The site on this PaaI family thioesterase from Sphingomonas lacunae mixes greasy and charged chemistry. Leucines, valines and alanines from helices and neighbouring strands lie among arginines and acidic residues, so a binder has to cover hydrocarbon without stranding a charge or a backbone polar group away from water.

The target sequence was: MPPYARGLDVAIDGEMDGRAVLIMPWSKKVMGRPGFFHGGAITGLLELAGLVLLRDRLALEDPTARFKPINVTTSFMRGAVERDCRAVAQVERLGRNLANISAIAWQDSPDKPIASAQLAYRIRRGG

The starting binder, a nanobody of 119 residues, was: QVQLQESGGGLVQAGGSLRLSCAASGITNNFNTLAWYRQTPGKQRERIAIISLAGSTNYVDSVKGRFTISRDDAKNTMYLQMNSLIPEDTAVYYCNLLDLLTYPGEQFWGRGTQVTVSS

Computed backbone of the complex, before any changes:
Amino acid sequence: MPPYARGLDVAIDGEMDGRAVLIMPWSKKVMGRPGFFHGGAITGLLELAGLVLLRDRLALEDPTARFKPINVTTSFMRGAVERDCRAVAQVERLGRNLANISAIAWQDSPDKPIASAQLAYRIRRGG
Amino acid sequence: QVQLQESGGGLVQAGGSLRLSCAASGITNNFNTLAWYRQTPGKQRERIAIISLAGSTNYVDSVKGRFTISRDDAKNTMYLQMNSLIPEDTAVYYCNLLDLLTYPGEQFWGRGTQVTVSS
């Protein structure tokens, strides 16, 4: 478990168009202000969704491929209340040396996201 | 500690079928990609089938249409259904788990199970 995702209790909850859906339950460990998740937990969920998607996608080609985050941009749209949060990621671009991944998180519907992220990764393939 | 154990290998006549199983233990989460590899003497280990976290599958041409990979995450078990076997399928078959949460992704291997297809 990456450091930013430790303590979030993230699990898999189905799939969406061939992409795993992640779920983060509410608990006091993820509380920000009373009644709400802290933003770091939501960011951690989005980043984990991107990481898992990219690694799973690259495994089809080369399970030893390495990648590192270059940039993460997070937009918060709604406060996340004391209910489960879900997230899914999508490949926007997958080149030889660069991947662009987007992720959304929601509680009620993916059409009403609580947050989104744009993630860029540098890829190094096995030699 | 993740450990993988294959079973279901053996001797079979050409045209026959076998079902391989791979039982995983020591798993703390289900964030993984699973695959079957095989190896004949003097050749490099070849990945023949892969199943993603979301259940998508991919096969090499030599087994496509004859072999089916599946996973049962509730039982921590992966399967390879092998139909219409030919002598060229004779090999040691290995299961493989790629941990999606480690960086770089850590791979685990089973000990292998022998499949022998007689003409």

All structures here were computed, and every gain or loss in binding was a prediction, not a measurement. Numbering runs sequentially along each chain, without an antibody scheme. Each variant made one substitution in the nanobody and was compared with the baseline, the best design up to that point.

Arginine in place of Ile50, in CDR2, was predicted to be very harmful. The isoleucine had rested against the target's helical Ala59 and Leu60, whereas the variant could not be placed on the target with confidence. A long, charged side chain probably suited that nonpolar patch poorly, and the starting design remained the baseline.

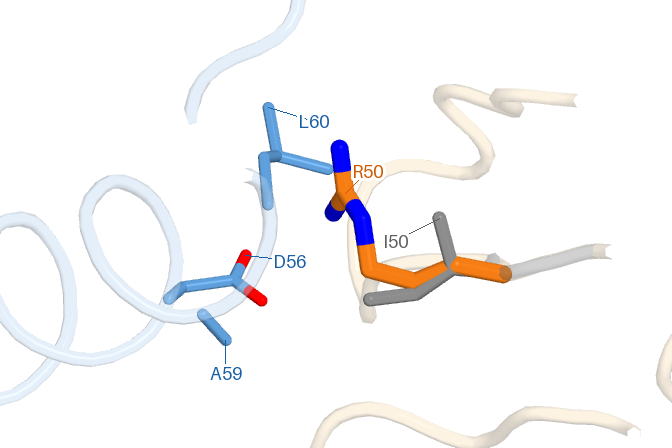
Arginine in place of Ile50, overlaid on the earlier design's pose near target Asp56, Ala59 and Leu60, with the old side chain gray, the new one orange and target residues blue. In every panel, a dashed line is a polar contact in that particular model; only those that persist from model to model count as bonds in the text.

Isoleucine in place of Phe31, in CDR1, was predicted to diminish binding and was not kept. The phenyl ring had covered target Val10, Ala11, Ile12, Leu22 and Val52. Isoleucine no longer reached Leu22, and binder Ala54 lost touch with target Arg19. The smaller side chain seemed to underfill this hydrophobic patch.

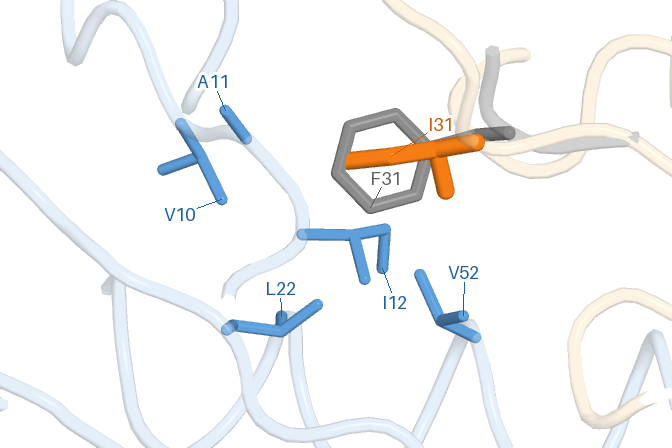
Isoleucine in place of Phe31, with target Val10, Ala11, Ile12, Leu22 and Val52.

Lysine in place of Tyr103, in CDR3, was predicted to be harmless, though no improvement, so tyrosine stayed. Tyrosine had packed against target Phe67 and hydrogen-bonded to its backbone. Lysine only brushed Phe67 and Arg55 of the target, and binder Ile50 lost contact with target Ala59. The contacts did not explain why these losses cost so little.

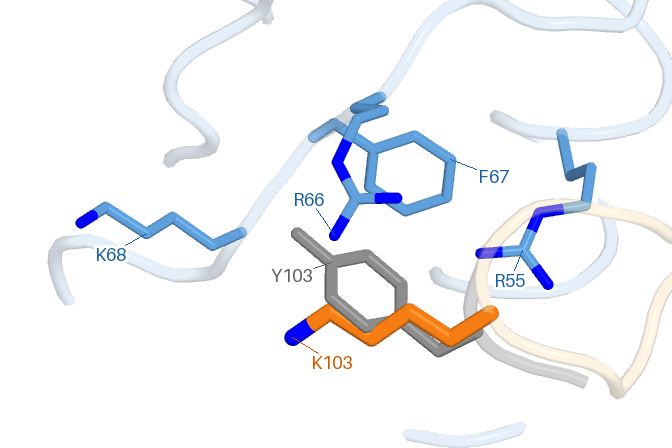
Lysine in place of Tyr103, with target Arg55, Arg66, Phe67 and Lys68.

With leucine in place of Ala54, in CDR2, binding was predicted to get a boost. Both side chains lay against target Gly18, Arg19 and Ala20, but leucine presumably covered them more fully. Elsewhere, binder Arg47, Ser52 and Leu98 gained contact with target Pro63, Leu60 and Arg55 respectively, while binder Leu53 gave up target Ala20. This variant became the baseline.

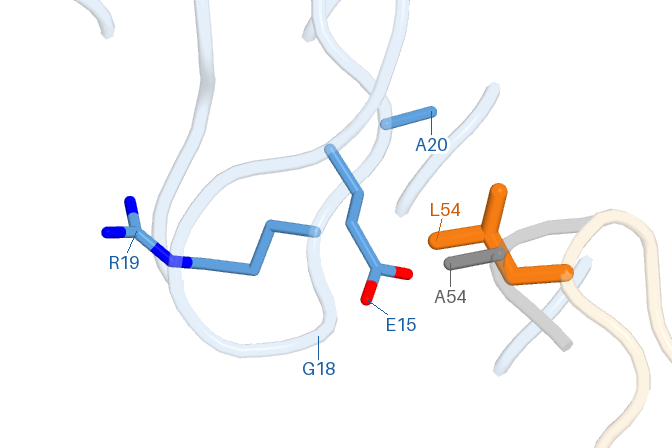
Leucine in place of Ala54, with target Glu15, Gly18, Arg19 and Ala20.

Phenylalanine in place of the new Leu54 was predicted to diminish binding sharply. The ring kept target Arg19 and Ala20 but left Gly18 for Ile12, Gly14 and Glu15, and binder Tyr103 lost its hydrogen bond to the target's Phe67 backbone. The spot apparently had room for more than a methyl group, but a rigid ring may have disturbed how the nanobody sat. Leucine was retained.

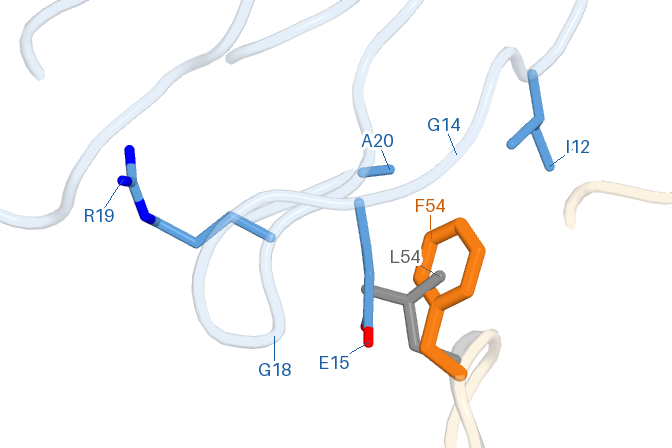
Phenylalanine in place of Leu54, with target Ile12, Gly14, Glu15, Gly18, Arg19 and Ala20.

Tyrosine in place of Leu98, in CDR3, was predicted to be harmful and was dropped. Leucine had leaned on target Arg55, and tyrosine added Ala59. However, the backbone hydrogen bond from binder Pro104 to target Arg55 disappeared, suggesting that the extra bulk unsettled the loop.

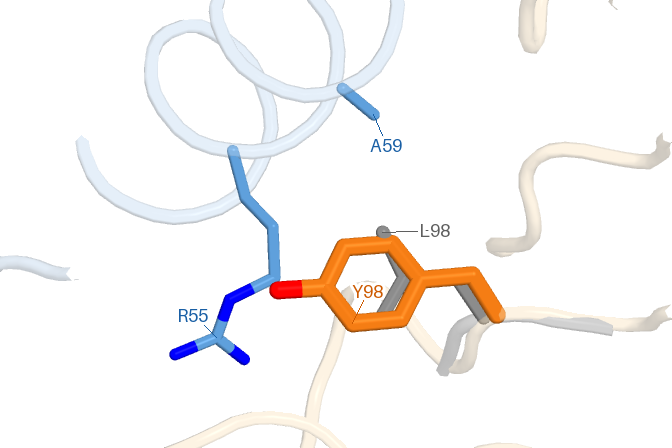
Tyrosine in place of Leu98, with target Arg55 and Ala59.

Glutamate in place of Thr102, also in CDR3, left predicted binding about the same and was not adopted. It preserved the backbone hydrogen bond to target Arg55, and added a salt bridge with target Arg6 and a hydrogen bond to the target's Met1 backbone. Binder Asn58 and Leu101 gained hydrogen bonds to the backbone of target Leu60 and Met1, while binder Tyr103 and Pro104 lost theirs to target Phe67 and Arg55. The gains and losses may have cancelled.

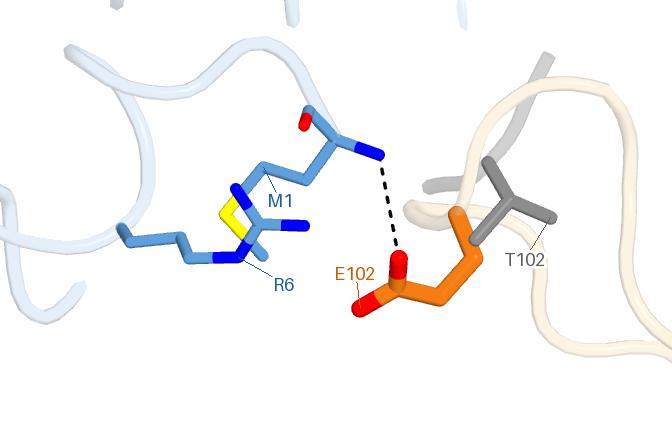
Glutamate in place of Thr102, with target Met1 and Arg6.

Serine in place of Asn58, in CDR2, was predicted to diminish binding. Either residue only grazed target Leu60, so the contacts offered no clear reason. Asparagine stayed.

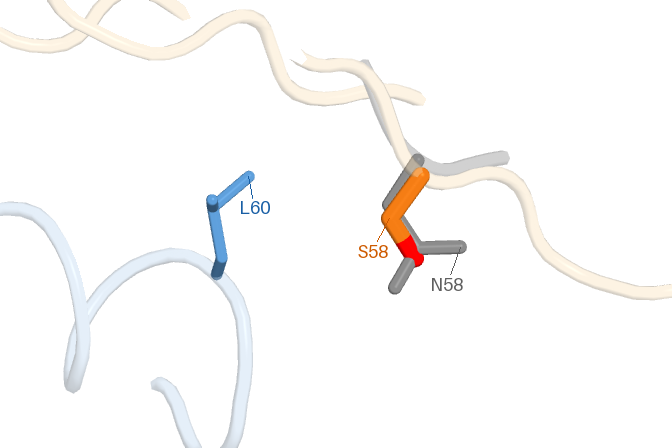
Serine in place of Asn58, with target Leu60.

Valine in place of Leu53, in CDR2, was predicted to be harmful and was set aside. Leucine had packed against target Ile12 while its backbone hydrogen-bonded to target Asp56. Valine kept the bond but lost the packing, probably for lack of reach. Binder Thr33 also lost target Ala59, although binder Thr102 picked up target Met1.

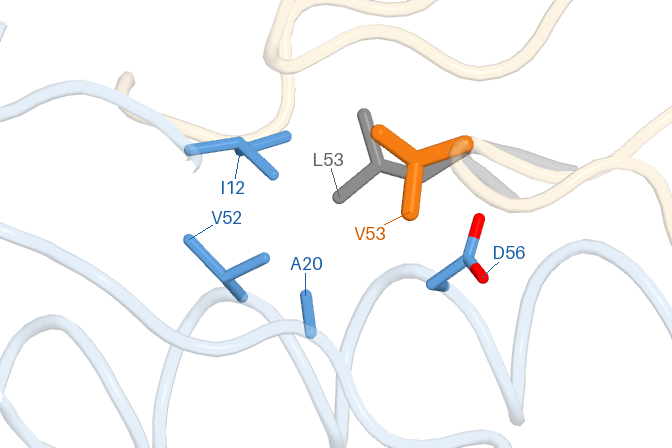
Valine in place of Leu53, with target Ile12, Ala20, Val52 and Asp56.

Glutamate in place of Pro104, in CDR3, was predicted to be helpful. Proline's backbone had hydrogen-bonded to target Arg55, and glutamate instead formed a salt bridge with target Arg66. Binder Arg47 shifted its packing from target Pro63 to Leu60, binder Asn58 replaced Ser52 against that leucine, and binder Leu98 gained target Ala59. Binder Tyr103 lost a hydrogen bond to the target's Phe67 backbone. The charge pair was the likeliest source of the gain, though removing proline may also have let the loop settle. The new baseline carried both Leu54 and Glu104.

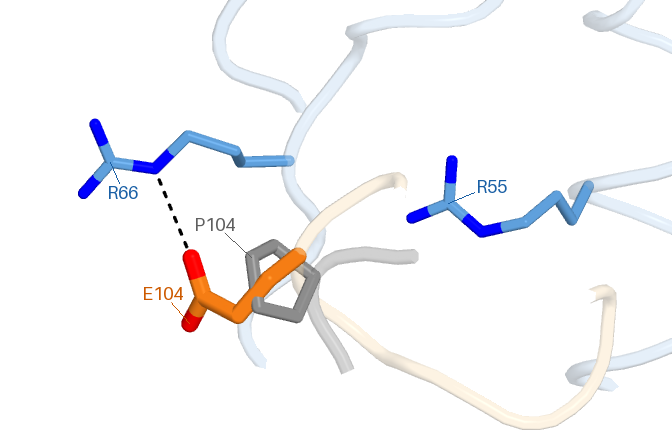
Glutamate in place of Pro104, with target Arg55 and Arg66.

Lysine in place of Asn30, in CDR1, was predicted to make little difference and was not kept. Asparagine had only skimmed target Ile12, and lysine made no lasting contact, as would be expected of a position facing mostly solvent.

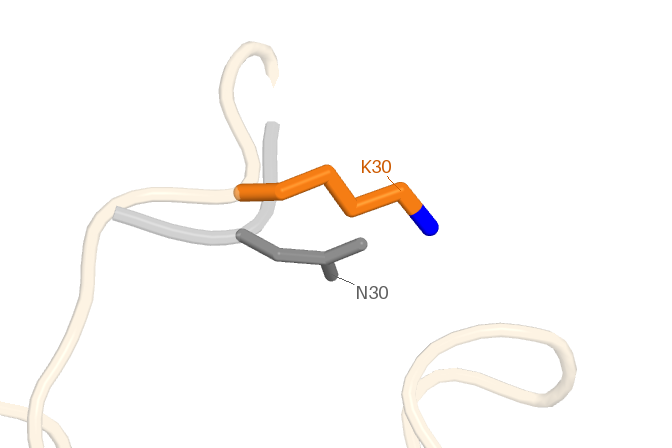
Lysine in place of Asn30, with no target residue close enough to be drawn.

Arginine in place of Leu53 was predicted to be severely harmful. It still touched target Ile12, but the backbone hydrogen bond to target Asp56 vanished and binder Leu54 came away from target Gly18. No salt bridge with the aspartate made up for this. Together with the valine result, this suggested that the position needed leucine's reach without added length or charge, and leucine stayed.

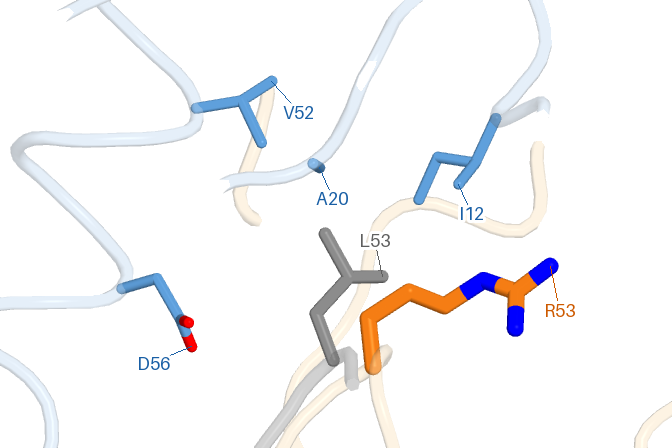
Arginine in place of Leu53, with target Ile12, Ala20, Val52 and Asp56.

Phenylalanine in place of Leu98 was predicted to diminish binding and was discarded. In this baseline leucine met target Arg55, Ala59 and Pro63, and the ring lost Ala59. Since tyrosine had also fared worse, even while touching Ala59, aromatic shape looked a likelier problem than the hydroxyl or any single contact.

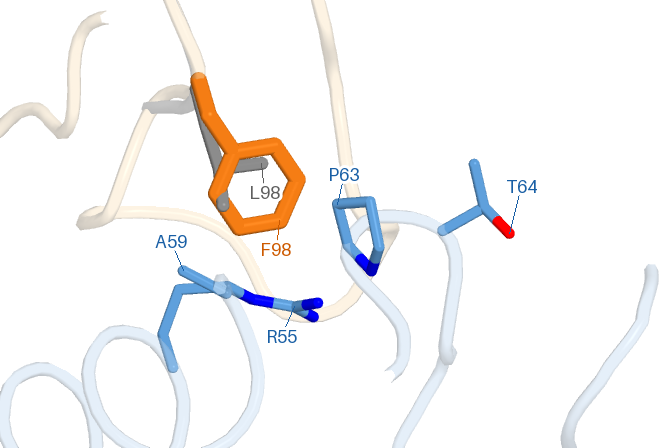
Phenylalanine in place of Leu98, with target Arg55, Ala59, Pro63 and Thr64.

Tyrosine in place of Phe31 was predicted to be harmful. It hydrogen-bonded to the target's Ala11 backbone and kept the packing on Ala11, Ile12, Leu22 and Val52, but lost Val10. The new bond probably did not repay the cost of taking a hydroxyl out of water and altering the fit. Phenylalanine remained.

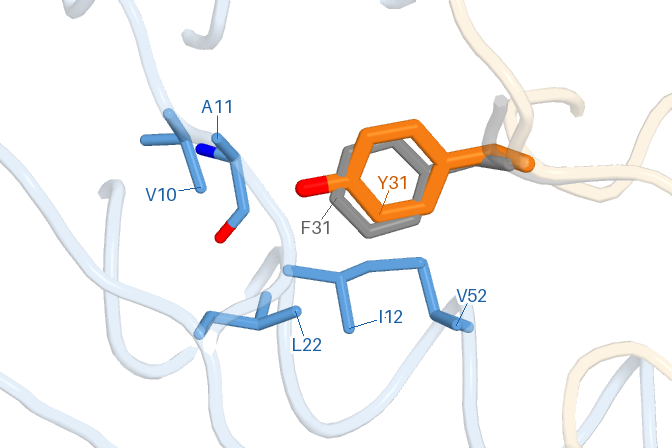
Tyrosine in place of Phe31, with target Val10, Ala11, Ile12, Leu22 and Val52.

Asparagine in place of Asp99, in CDR3, was predicted to be harmless but brought no gain, so aspartate stayed. Each made only glancing contact with target Arg55, which suggested that the negative charge contributed little.

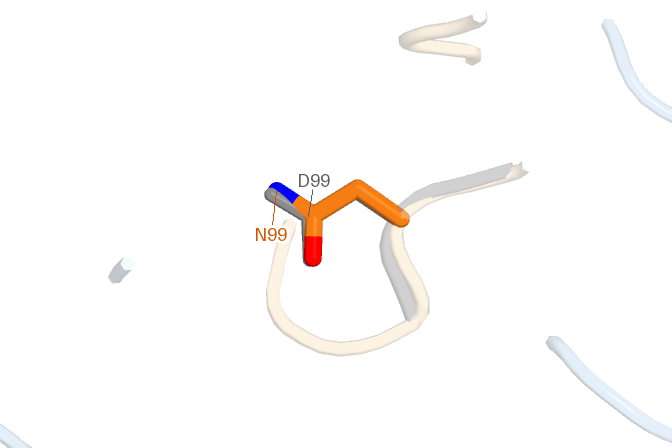
Asparagine in place of Asp99, with no target residue close enough to be drawn.

Valine in place of Tyr103 was predicted to diminish binding greatly. In this baseline tyrosine nestled among target Pro2, Leu51, Phe67, Pro69 and Tyr121 and hydrogen-bonded to Tyr4, while its backbone bonded to Arg55 and the Phe67 backbone. Valine retained only the Arg55 bond and the Phe67 packing. Binder Arg47 and Asn58 also stopped packing on target Leu60, and binder Leu101 lost its backbone bond to target Met1. The earlier tolerance of lysine might have reflected its longer, more flexible chain, or a baseline in which tyrosine was less engaged. Tyrosine was kept.

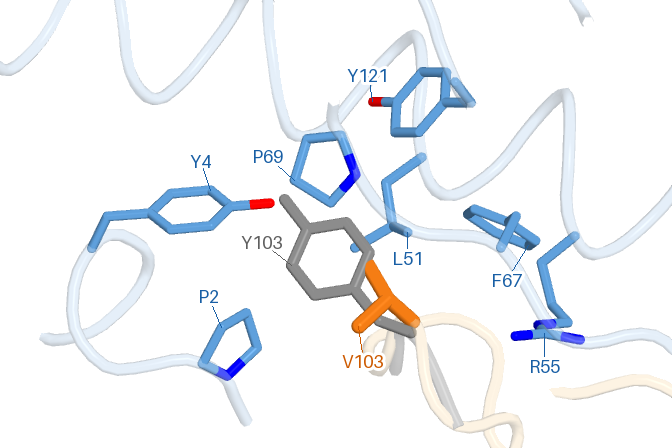
Valine in place of Tyr103, with target Pro2, Tyr4, Leu51, Arg55, Phe67, Pro69 and Tyr121.

Valine in place of Asn30 left predicted binding essentially unchanged and was not carried forward. It turned a faint touch on target Ile12 into real packing, but that seemed to count for little at the rim of the interface.

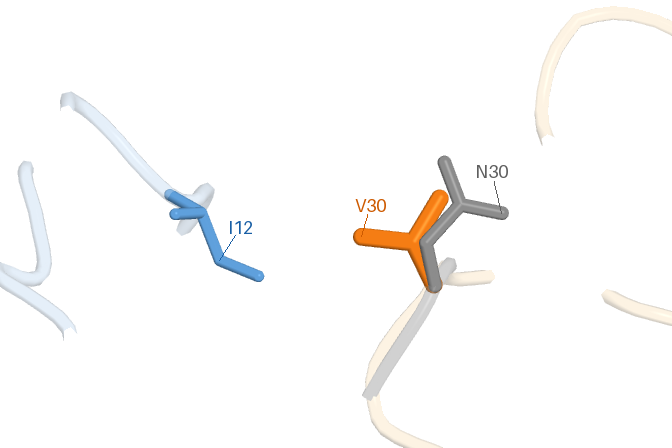
Valine in place of Asn30, with target Ile12.

Tyrosine in place of Leu101, in CDR3, was predicted to be harmful and was rejected. Leucine had packed against target Met1 and shared a backbone hydrogen bond with it. Tyrosine extended the packing to target Ala5, Leu48 and Leu51, and binder Phe31 gained target Leu48. Yet the Met1 bond was lost, as was the bond from binder Tyr103 to target Tyr4, so the ring may have won its contacts by displacing the target's N-terminus.

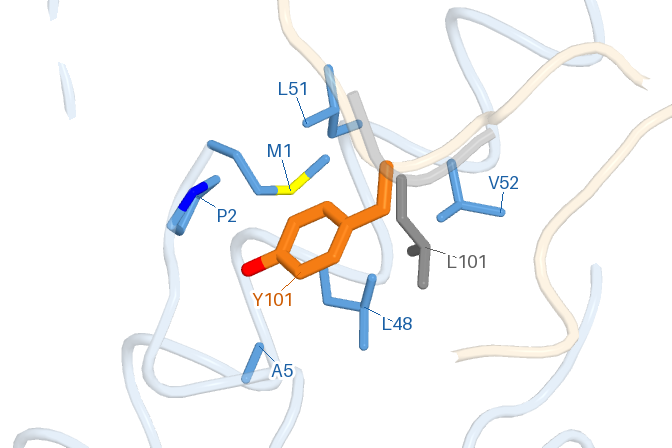
Tyrosine in place of Leu101, with target Met1, Pro2, Ala5, Leu48, Leu51 and Val52.

The best design overall had leucine in place of Ala54 and glutamate in place of Pro104. It was predicted to bind far better than the start, with a confidently modelled interface.

Its sequence was: QVQLQESGGGLVQAGGSLRLSCAASGITNNFNTLAWYRQTPGKQRERIAIISLLGSTNYVDSVKGRFTISRDDAKNTMYLQMNSLIPEDTAVYYCNLLDLLTYEGEQFWGRGTQVTVSS

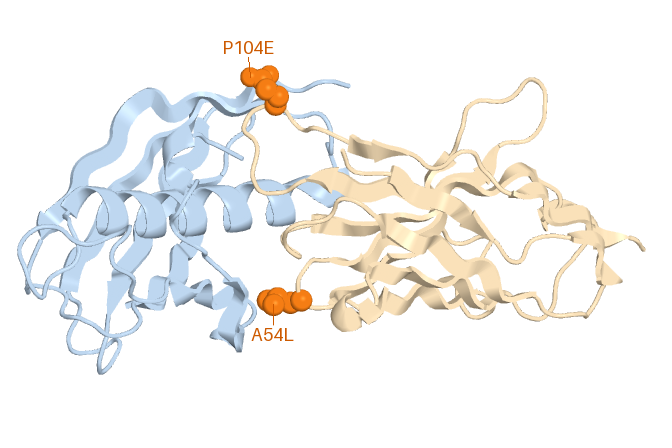
The whole final complex, with the target pale blue, the binder pale orange and the side chains that differ from the start as orange spheres.

The predictions favored a binder whose hydrophobic side chains were closely matched to the space available. That meant phenylalanine at 31 over the target's Val10, Ile12, Leu22 and Val52, isoleucine at 50 against target Ala59 and Leu60, and leucines at 53, 54, 98 and 101, facing target Ile12, the Gly18 to Ala20 stretch, Arg55 and Met1 respectively. Among the polar residues, they favored tyrosine at 103 between target Tyr4 and Phe67, glutamate at 104 opposite target Arg66, and asparagine over serine at 58. The modelled interface also rested on hydrogen bonds to target Arg55 from the CDR3 backbone and to target Asp56 from binder Thr33 and the Leu53 backbone. Binder Arg47 bonded to the backbone of target Ala59 and Leu60, and binder Leu100 packed on target Arg55 and Asp56, though Thr33, Arg47 and Leu100 were never varied.

Binder positions 30, 99 and 102 tolerated the changes tried without benefit. The predictions argued against arginine at 50 or 53, aromatic rings at 54, 98 or 101, a hydroxyl on the ring at 31, and smaller, β-branched side chains at 31, 53 or 103.